# Mutating a nanobody against a DUF4296 domain-containing protein

The target, a DUF4296 domain-containing protein from Ignavibacteria: MNRFSFKFLFPLLMITSYILSSCSEEEVIPEENFIHIYVDLMIAQDTTRVNPLPLDSLKEIVFTKHNITSELYDKTIAKYNSLPEAWEEFFEKAIAYLEELKTKKD

The starting nanobody, numbered sequentially along its chain: QVQLVESGGGLVQAGGSLRLSCAASGYTSGFVDMGWYRQAPGKERELVAGIRTLTGKTYYADSVKGRFTISRDNAKNTVYLQMNSLKPEDTAVYYCAARRDPLSDSYYWGQGTQVTVSS

Modelled complex:
């Protein structure tokens, strides 16, 4: 006779569901670091007078400085693209950081 | 969900002026830049002008420098292209463009507005 009670089945299903969610989560650049990277990319592009921009060169300089990979950057972009309001909030923080840089001489 | 809507196109004689507008709706902040591209029949779409949203820096194709001016109204998320001293070779469909990823050419595009400059 099957003695697996309904009570044990429900908690097991919840645990399994939680584990699957955790296993599917992709790592992204922490927001504070991503703000610095984004602003560095924008400053690098603004100091370049050529169109089209030399994106590979700018990418290499900034990614080396922040010790990140293209894969991690692309995952982070995808996360922000999937959350419609995330770009709005992020952009406000990036502006604040850029203004902080302008008021400092360091 | 982002929509870009161009307006202000039309027919004008050489030497004339037009002002294009691009209104953005949806989640409309967080663009790296906004700007204008154009495509003439049988030609590839080409950059006309752009503006960096974080710094306000503008950039132009060599063929339009001194004649065209891009500007942005931050309060309305609207970008303008003032086109002066128009030439027949400026005839094209003008597209508003915006992007979020500074390392990508993946733009949000408007449907375009026709500009025709007659000699």
């Amino acid at each position: 006779m099957n003695r697996f009670s309904f009570k044990f089945l429900f908690p097991l299903l919840m645990i399994t569901s939680y584990i699957l969610s955790s296993c599917s989560e992709e790592e992204v650049i922490p927001e504070e670091n991503f703000i610095h990277i984004y602003v560095d990319l924008m400053i690098a592009q603004d100091t370049t007078r050529v169109n089209p921009l030399p994106l590979d060169s700018l990418k290499e300089i900034v990614f080396t400085k922040h010790n990140i990979t293209s894969e991690l950057y692309d995952k982070t972009i995808a996360k922000y693209n999937s959350l419609p309001e995330a770009w709005e909030e992020f952009f406000e923080k990036a502006i604040a950081y850029l203004e902080e840089l302008k008021t400092k001489k360091d | 969900q982002v929509q870009l809507v161009e307006s202000g196109g039309g027919l004008v004689q050489a030497g004339g002026s037009l002002r294009l507008s691009c209104a953005a709706s949806g989640y409309t902040s967080g663009f790296v830049d906004m700007g204008w591209y154009r495509q003439a029949p049988g030609k590839e779409r080409e950059l006309v002008a752009g503006i960096r949203t974080l710094t306000g820096k503008t950039y132009y194709a060599d063929s339009v420098k001194g004649r065209f001016t891009i500007s942005r109204d931050n309060a309305k998320n609207t970008v303008y292209l003032q086109m002066n001293s128009l030439k027949p070779e400026d005839t094209a469909v003008y597209y508003c463009a915006a992007r979020r990823d500074p390392l990508s050419d993946s733009y949000y595009w408007g449907q375009g507005t026709q500009v025709t400059v007659s000699s």

Every structure here, and every gain, loss or tie in binding, is computed rather than measured.

## Design 1: Tyr59Asn + Arg99Lys + Arg100Leu

In the binder's CDR2, Tyr59 grazes target Asn51. In CDR3, Arg99 hydrogen-bonds to target Gln45, while Arg100 lies against target Trp87 and bonds through its backbone to target Tyr38. Is there any binding benefit from Tyr59Asn + Arg99Lys + Arg100Leu?

Prediction: None. It is a large liability, and no reliable pose emerges. Losing both arginines may matter, but the three mutations cannot be separated.

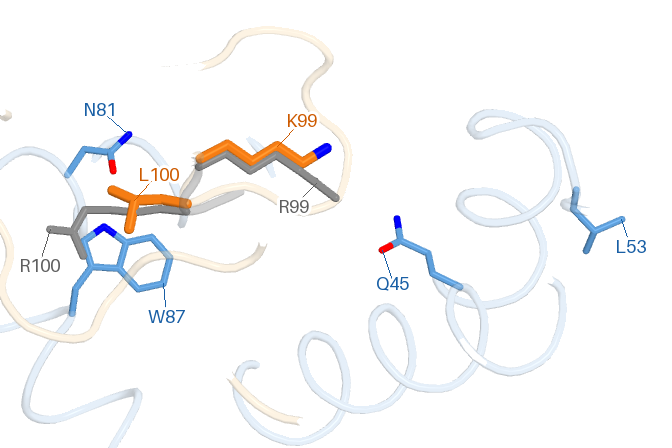
Arg100Leu and Arg99Lys with target Gln45 and Trp87; old side chains are gray, new ones orange and target residues blue. Throughout, dashed lines are the polar contacts of just the one model drawn; the text goes by what most predictions agree on, which may be fewer bonds.

## Design 2: Thr53Pro + Arg100Lys

Binder Thr53, in CDR2, only brushes target Phe91, and Arg100 rests on target Trp87. Suppose Thr53Pro + Arg100Lys were present. Would this be a poorer binder?

Prediction: Yes, a poorer one. Lys100 still meets target Trp87, but the backbone bond to target Tyr38 goes, as does binder Asp101's packing on target Tyr73. Pro53 makes no lasting contact. Either mutation could be unsettling the loops.

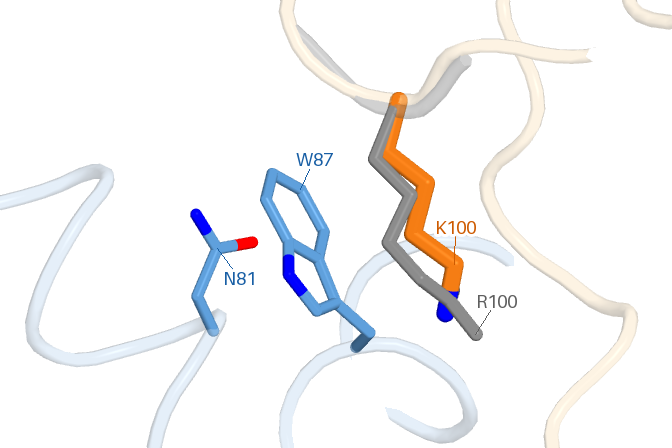
Arg100Lys with target Asn81 and Trp87.

## Design 3: Arg52Lys + Arg100Gln + Pro102Arg

Binder Arg52, in CDR2, forms a salt bridge with target Asp46. In CDR3, Arg100 contacts target Trp87, and Pro102 sits against target Tyr38 and Leu41. What is the binding outcome of Arg52Lys + Arg100Gln + Pro102Arg?

Prediction: A large reduction, with no dependable pose. A long, charged arginine may fit badly where compact proline meets nonpolar surface, though all three changes are suspects.

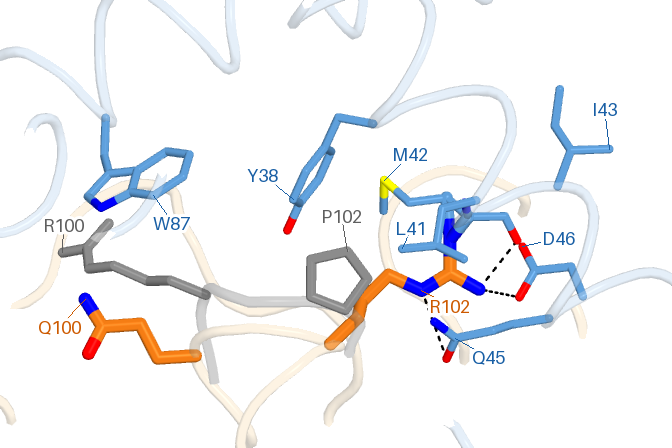
Pro102Arg and Arg100Gln with target Tyr38, Leu41, Gln45 and Trp87.

## Design 4: Arg99Tyr

Binder Arg99 hydrogen-bonds to target Gln45. What consequence does Arg99Tyr have for binding?

Prediction: Binding becomes much weaker, and the model cannot place the binder with confidence. A stiff ring may be unable to replace arginine's flexible reach, or may disturb the shape of CDR3.

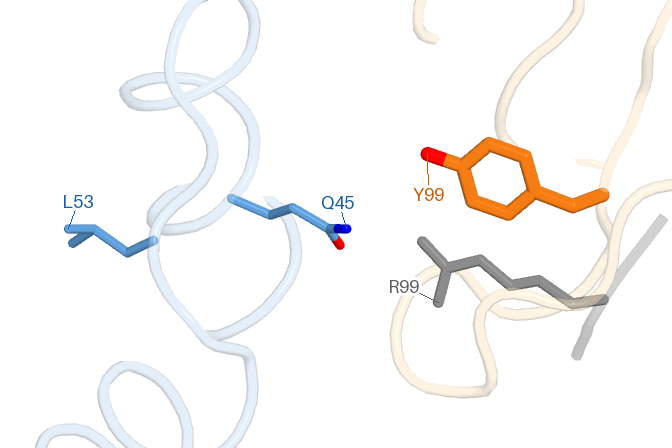
Arg99Tyr with target Gln45 and Leu53.

## Design 5: Val32Phe + Leu54Gln + Asp105Tyr

Binder Val32, in CDR1, touches target Tyr38 and Met42. Leu54, in CDR2, meets target Met42, Phe91 and Ile95, while Asp105, in CDR3, has no steady partner. If the binder carried Val32Phe + Leu54Gln + Asp105Tyr, would binding get stronger?

Prediction: Yes, it would, and this becomes the running best. Phe32 keeps valine's contacts and adds target Gln45, Gln54 retains target Phe91 and Ile95, and Tyr105 reaches target Leu55. Binder Thr55 stops packing on target Asp46. The new rings plausibly cover more surface, but the credit belongs to the group.

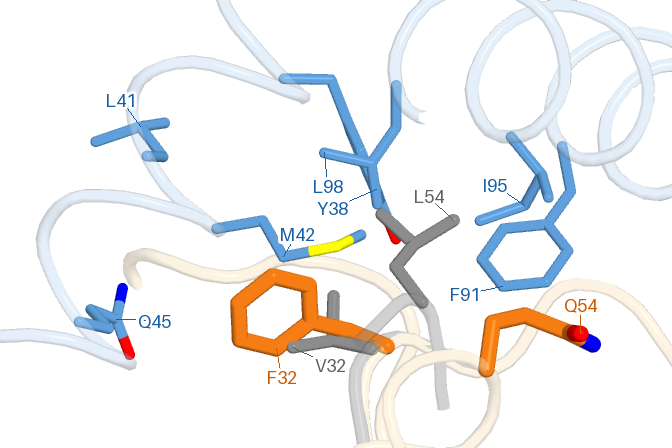
Leu54Gln and Val32Phe with target Tyr38, Met42, Gln45, Phe91 and Ile95.

## Design 6: Ser29Asn

Binder Ser29, in CDR1, lies against target Glu88. Up, down or flat: how does Ser29Asn affect binding?

Prediction: Flat, so the running best keeps serine. Asn29 stays against target Glu88, and the backbones of binder residues 28 and 29 now hydrogen-bond to that glutamate. Extra bonds need not pay, perhaps because they only replace bonds to water.

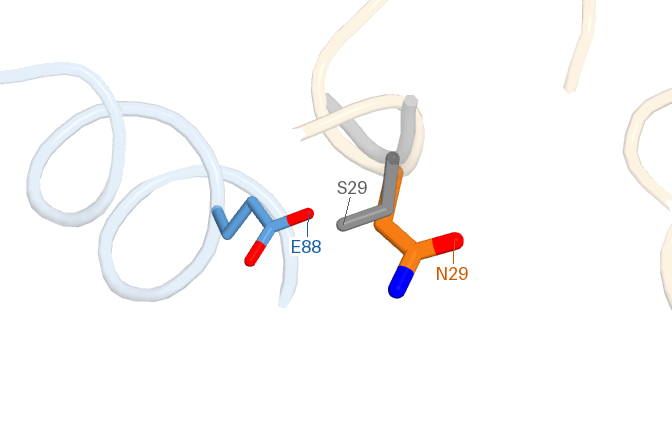
Ser29Asn with target Glu88.

## Design 7: Phe32Asp + Pro102Thr

Binder Phe32 covers target Tyr38, Met42 and Gln45, and Pro102 contacts target Tyr38 and Leu41. Does Phe32Asp + Pro102Thr bring any binding benefit?

Prediction: None. It is a severe liability, leaving no trustworthy pose. Aspartate would put a charge on a largely nonpolar patch, and threonine would remove proline's restraint on the loop. Either could be responsible.

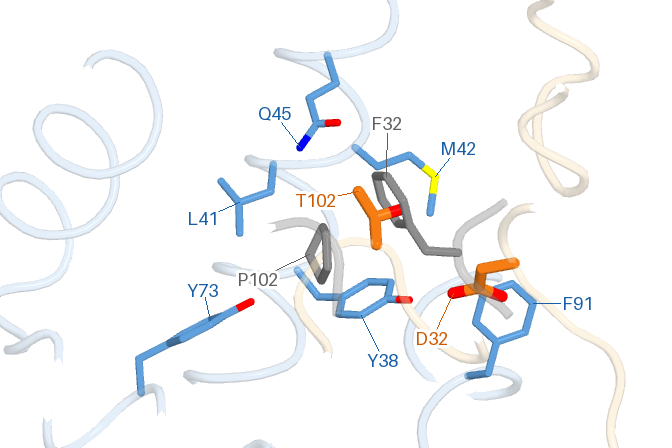
Pro102Thr and Phe32Asp, overlaid on the earlier pose, with target Tyr38, Leu41, Met42 and Gln45.

## Design 8: Arg52Met

Binder Arg52 rests on target Met42 and forms its salt bridge with target Asp46. Suppose Arg52Met were present. Would binding be poorer?

Prediction: Yes, far poorer, and no convincing pose is found. Methionine is long but cannot pair with a carboxylate, so this lone change suggests that arginine's charged, hydrogen-bonding tip is an anchor.

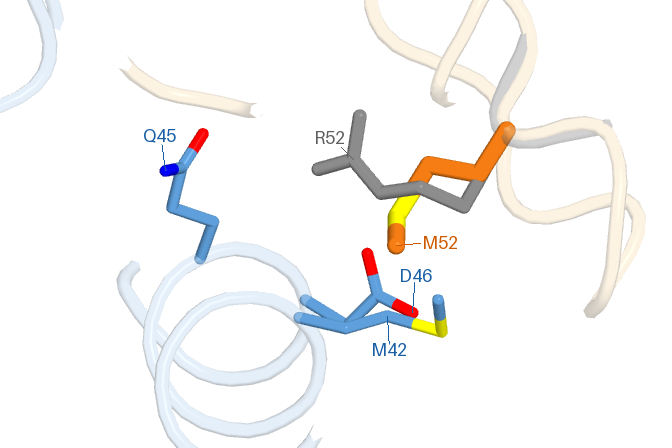
Arg52Met, overlaid on the earlier pose, with target Met42, Gln45 and Asp46.

## Design 9: Lys57Arg

Binder Lys57, in CDR2, leans on target Asp46. What is the binding outcome of Lys57Arg?

Prediction: An improvement, and the new running best. Arg57 hydrogen-bonds to the backbone of target Gln45, Asp46 and Thr48, and packs on target Asp46 and Asn51. Elsewhere, CDR1 gains backbone bonds to target Glu88, while binder Pro102 loses its bond to target Gln45. The charge is unchanged, so the likely advantage is arginine's broad tip, which can serve several backbone carbonyls where a target helix ends.

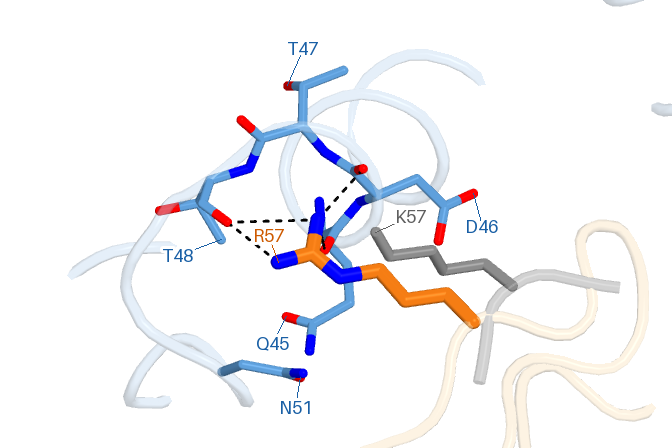
Lys57Arg with target Gln45, Asp46, Thr48 and Asn51.

## Design 10: Ser29Asn + Phe31Ile

Binder Ser29 now bonds to target Glu88 through both backbone and side chain. Phe31, also in CDR1, just skims target Phe91. What does Ser29Asn + Phe31Ile do to binding?

Prediction: Binding becomes much weaker. Asn29 lacks serine's side-chain bond, and binder Thr28 loses its backbone bond to target Glu88. Ile31 still skims target Phe91. The earlier tie for Ser29Asn casts suspicion on Phe31Ile, perhaps through loop shape, but serine has since acquired new bonds, so neither is cleared.

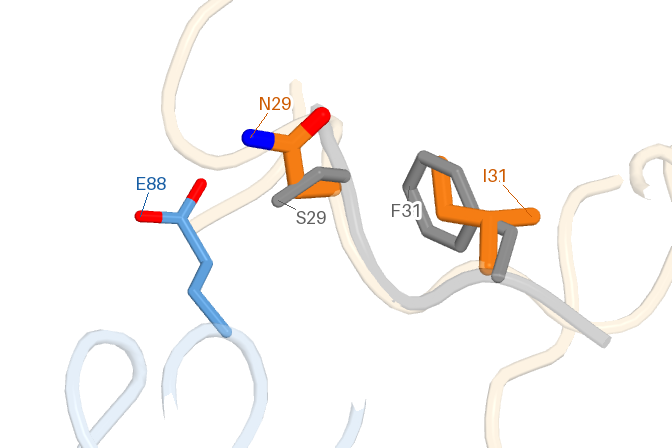
Ser29Asn and Phe31Ile with target Glu88.

## Design 11: Gly30Phe + Arg57Thr

Binder Gly30, in CDR1, hardly reaches target Tyr38 and Phe91, while Arg57 holds the target backbone around Asp46. With Gly30Phe + Arg57Thr, would binding get stronger?

Prediction: No, it would weaken instead. Phe30 packs on target Phe91, but binder Tyr27 loses target Glu85 and Glu88. Thr57 bonds to target Asp46 yet gives up arginine's backbone network. Threonine is probably too short, and the new ring may also crowd CDR1.

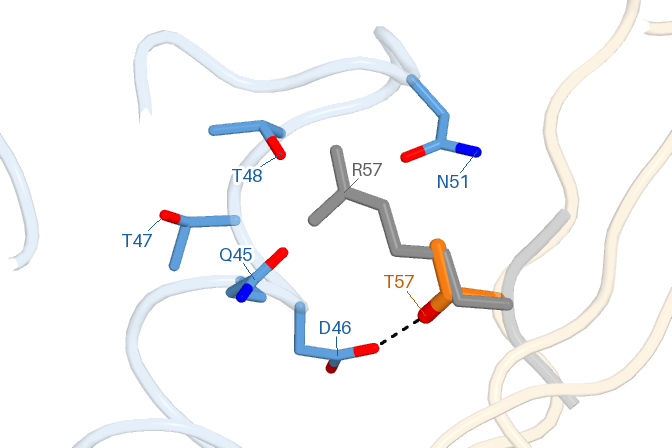
Arg57Thr with target Gln45, Asp46, Thr48 and Asn51.

## Design 12: Gly30Ala + Phe32Trp

Binder Gly30 makes only glancing contact, and Phe32 now covers target Tyr38, Leu41, Met42 and Gln45. Up, down or flat for Gly30Ala + Phe32Trp?

Prediction: Up, and both mutations join the running best. Ala30 nestles against target Trp87, Glu88 and Phe91, with a backbone bond to that glutamate. Trp32 keeps phenylalanine's partners. Binder Arg100 gains a salt bridge to target Glu88 and Leu103 reaches target Val62, although Pro102 loosens from target Tyr38 and Leu41. A methyl group and a broader ring probably fill the space better, but their shares are unknown.

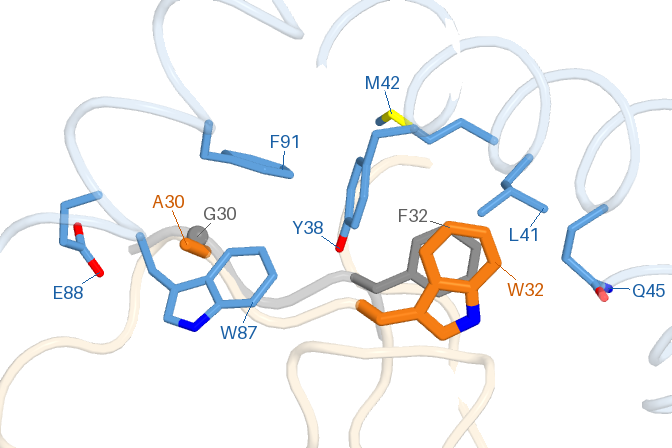
Phe32Trp and Gly30Ala with target Tyr38, Leu41, Met42, Trp87, Glu88 and Phe91.

## Design 13: Ser29Gly + Arg52Lys

Binder Ser29 hydrogen-bonds to target Glu88, and Arg52 pairs with target Asp46 while resting on target Gln45. Is there any binding benefit from Ser29Gly + Arg52Lys?

Prediction: None. It is a major liability, and the pose becomes uncertain. Lysine keeps the charge, so arginine's shape may matter too, although glycine also removes a hydroxyl and could loosen CDR1.

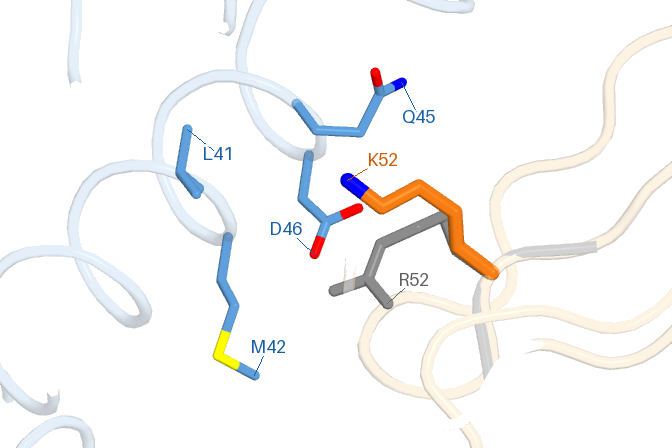
Arg52Lys, overlaid on the earlier pose, with target Met42, Gln45 and Asp46.

## Design 14: Tyr59Trp + Asp101Thr

Binder Tyr59 now lies on target Asn51 and Pro52. Asp101, in CDR3, hydrogen-bonds to target Tyr73 and touches target Ile77. Suppose Tyr59Trp + Asp101Thr were present. Would this be a poorer binder?

Prediction: Yes, a much poorer one, without a reliable pose. Threonine may be a poor substitute for the carboxylate facing the target tyrosine, or tryptophan may be too bulky for the target's loop.

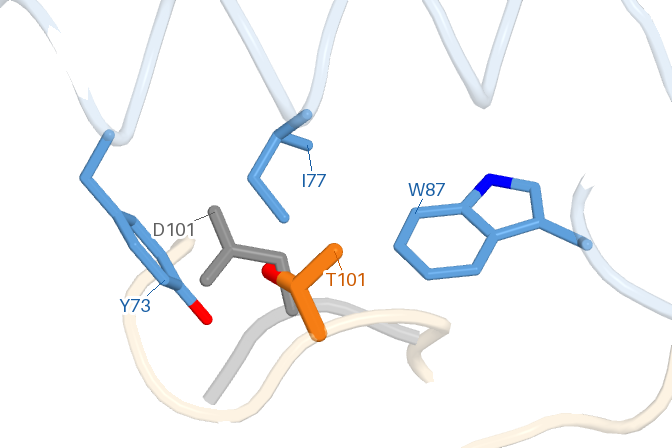
Asp101Thr with target Tyr73, Ile77 and Trp87.

## Design 15: Arg57Ile + Arg100Lys + Pro102Thr

Binder Arg57 bonds to the backbone of target Gln45 and Thr48, and Arg100 engages target Tyr38, Trp87 and Glu88. Pro102 now touches the target only lightly. What is the binding outcome of Arg57Ile + Arg100Lys + Pro102Thr?

Prediction: A steep reduction, with no settled pose. Isoleucine's side chain cannot donate hydrogen bonds, which offers one explanation, but the CDR3 changes may contribute.

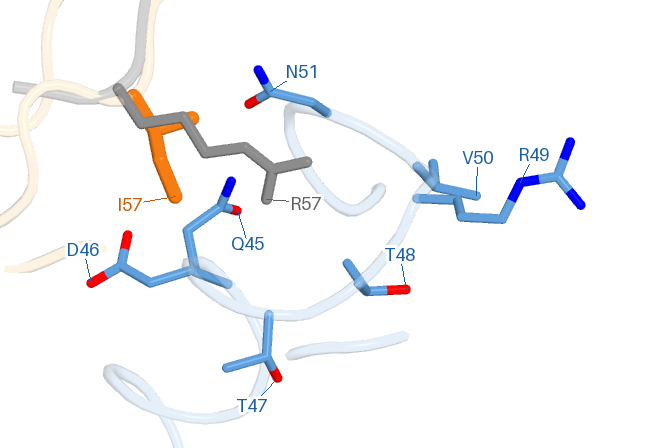
Arg57Ile, overlaid on the earlier pose, with target Gln45, Asp46, Thr48 and Asn51.

## Design 16: Trp32Thr + Leu103Asn

Binder Trp32 spans target Tyr38, Leu41, Met42 and Gln45. Leu103, in CDR3, fills a pocket of target Leu41, Leu55, Leu58, Lys59, Val62, Phe63 and Tyr73. What consequence does Trp32Thr + Leu103Asn have for binding?

Prediction: Binding becomes far weaker, and no credible pose remains. Both mutations put polar groups on mostly hydrophobic surface, probably sacrificing much of the reward for burying it.

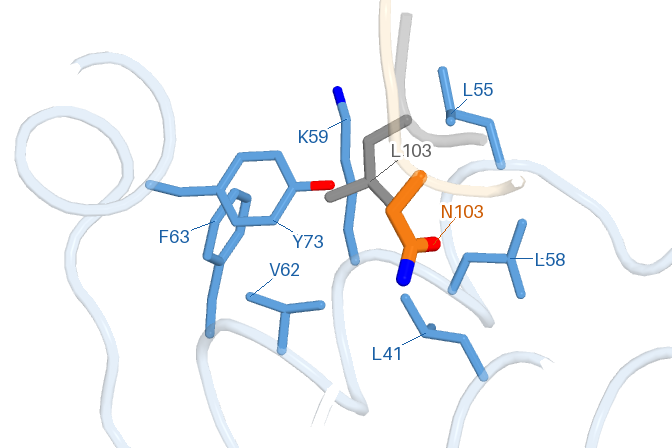
Leu103Asn, overlaid on the earlier pose, with target Leu41, Leu55, Leu58, Val62, Phe63 and Tyr73.

## Design 17: Trp32Val + Gln54Leu + Arg57Lys

Binder Trp32 covers the patch around target Tyr38, Gln54 touches target Met42 and Phe91, and Arg57 holds the target backbone. If Trp32Val + Gln54Leu + Arg57Lys restored the starting residues here, would binding get stronger?

Prediction: No, it would weaken greatly, and the pose shifts. Val32 misses target Leu41 and Gln45, Lys57 engages only target Asp46, and CDR1 loses bonds to target Glu88. Leu54 adds target Tyr38 and Ile95, apparently without compensating. This fits the gain from Lys57Arg alone, without settling the other two positions.

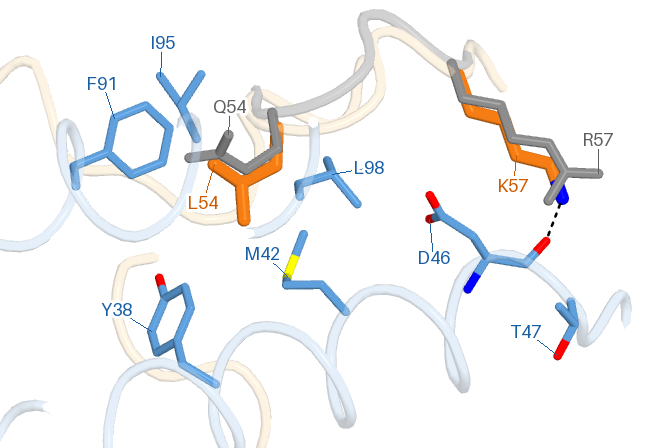
Arg57Lys and Gln54Leu, with the old binder overlaid on the new pose, beside target Met42, Asp46, Phe91 and Ile95.

## Design 18: Arg100Leu + Asp101Thr + Tyr105Asp

Binder Arg100 forms a salt bridge with target Glu88, Asp101 bonds to target Tyr73, and Tyr105 only grazes target Leu55. Up, down or flat for Arg100Leu + Asp101Thr + Tyr105Asp?

Prediction: Sharply down, with no dependable pose. Leucine cannot keep the salt bridge and threonine may miss the tyrosine, so CDR3 plausibly loses neighbouring holds together.

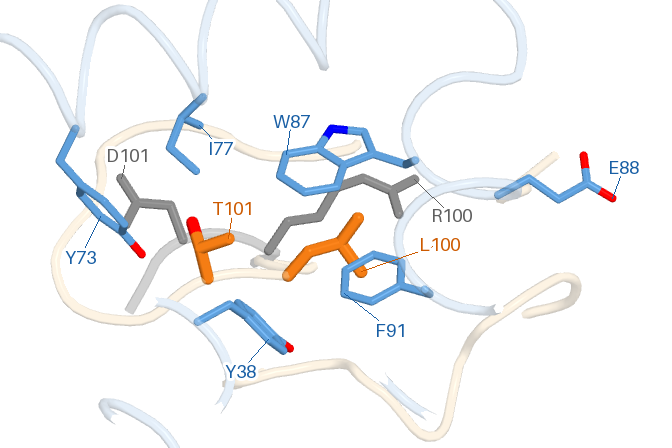
Arg100Leu and Asp101Thr with target Tyr73, Ile77, Trp87 and Glu88.

## Design 19: Tyr59Gln + Leu103Trp

Binder Tyr59 rests on target Asn51 and Pro52, and Leu103 occupies the target's hydrophobic pocket. Any binding benefit from Tyr59Gln + Leu103Trp?

Prediction: None. It is a large liability, and the binder cannot be placed reliably. Tryptophan may overfill a pocket that suits leucine, although glutamine also removes a ring from the target's loop.

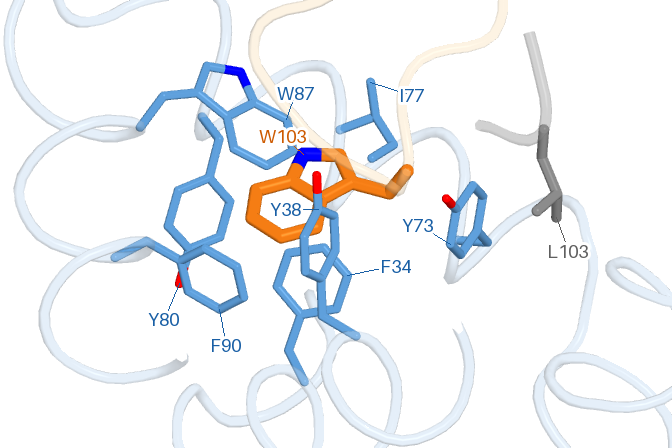
Leu103Trp, overlaid on the earlier pose, with target Tyr38, Tyr73, Ile77 and Trp87.

## What this target wants

The best overall is design 12, which has a confidently modelled interface and is predicted to bind far better than the start. It carries Gly30Ala + Val32Trp + Leu54Gln + Lys57Arg + Asp105Tyr.

Its sequence: QVQLVESGGGLVQAGGSLRLSCAASGYTSAFWDMGWYRQAPGKERELVAGIRTQTGRTYYADSVKGRFTISRDNAKNTVYLQMNSLKPEDTAVYYCAARRDPLSYSYYWGQGTQVTVSS

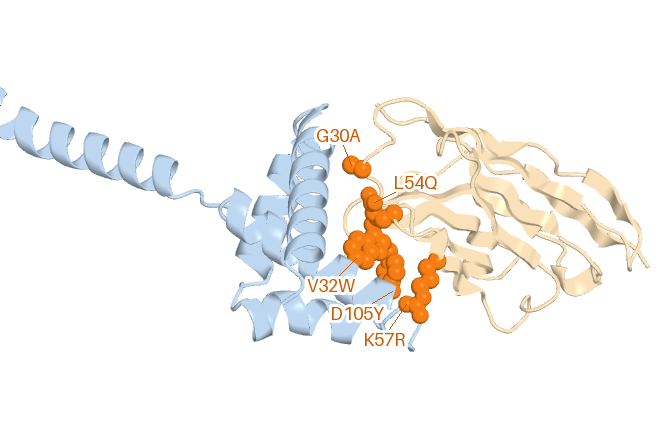
The final complex, target pale blue and binder pale orange, with side chains that differ from the start as orange spheres.

The predictions favor a large aromatic residue at binder position 32, over target Tyr38, Leu41 and Met42, and leucine at binder position 103, in the pocket around target Leu58 and Phe63. Around these, they favor binder arginines: Arg52 for target Asp46, Arg57 for the nearby target backbone, and Arg100 for target Trp87 and Glu88. Binder Ser29 and a small Ala30 fit beside that same glutamate, Asp101 accepts a bond from target Tyr73, and Tyr59 covers target Asn51 and Pro52.

The predictions argue against polar residues at binder positions 32 and 103, extra bulk at 103, and treating lysine as equivalent to arginine. They also favor keeping binder Phe31, Arg99 and Pro102, although these make little contact in the final model. Only the preferences at positions 52, 57 and 99 rest on single mutations; the others are inferred from contacts and combined changes.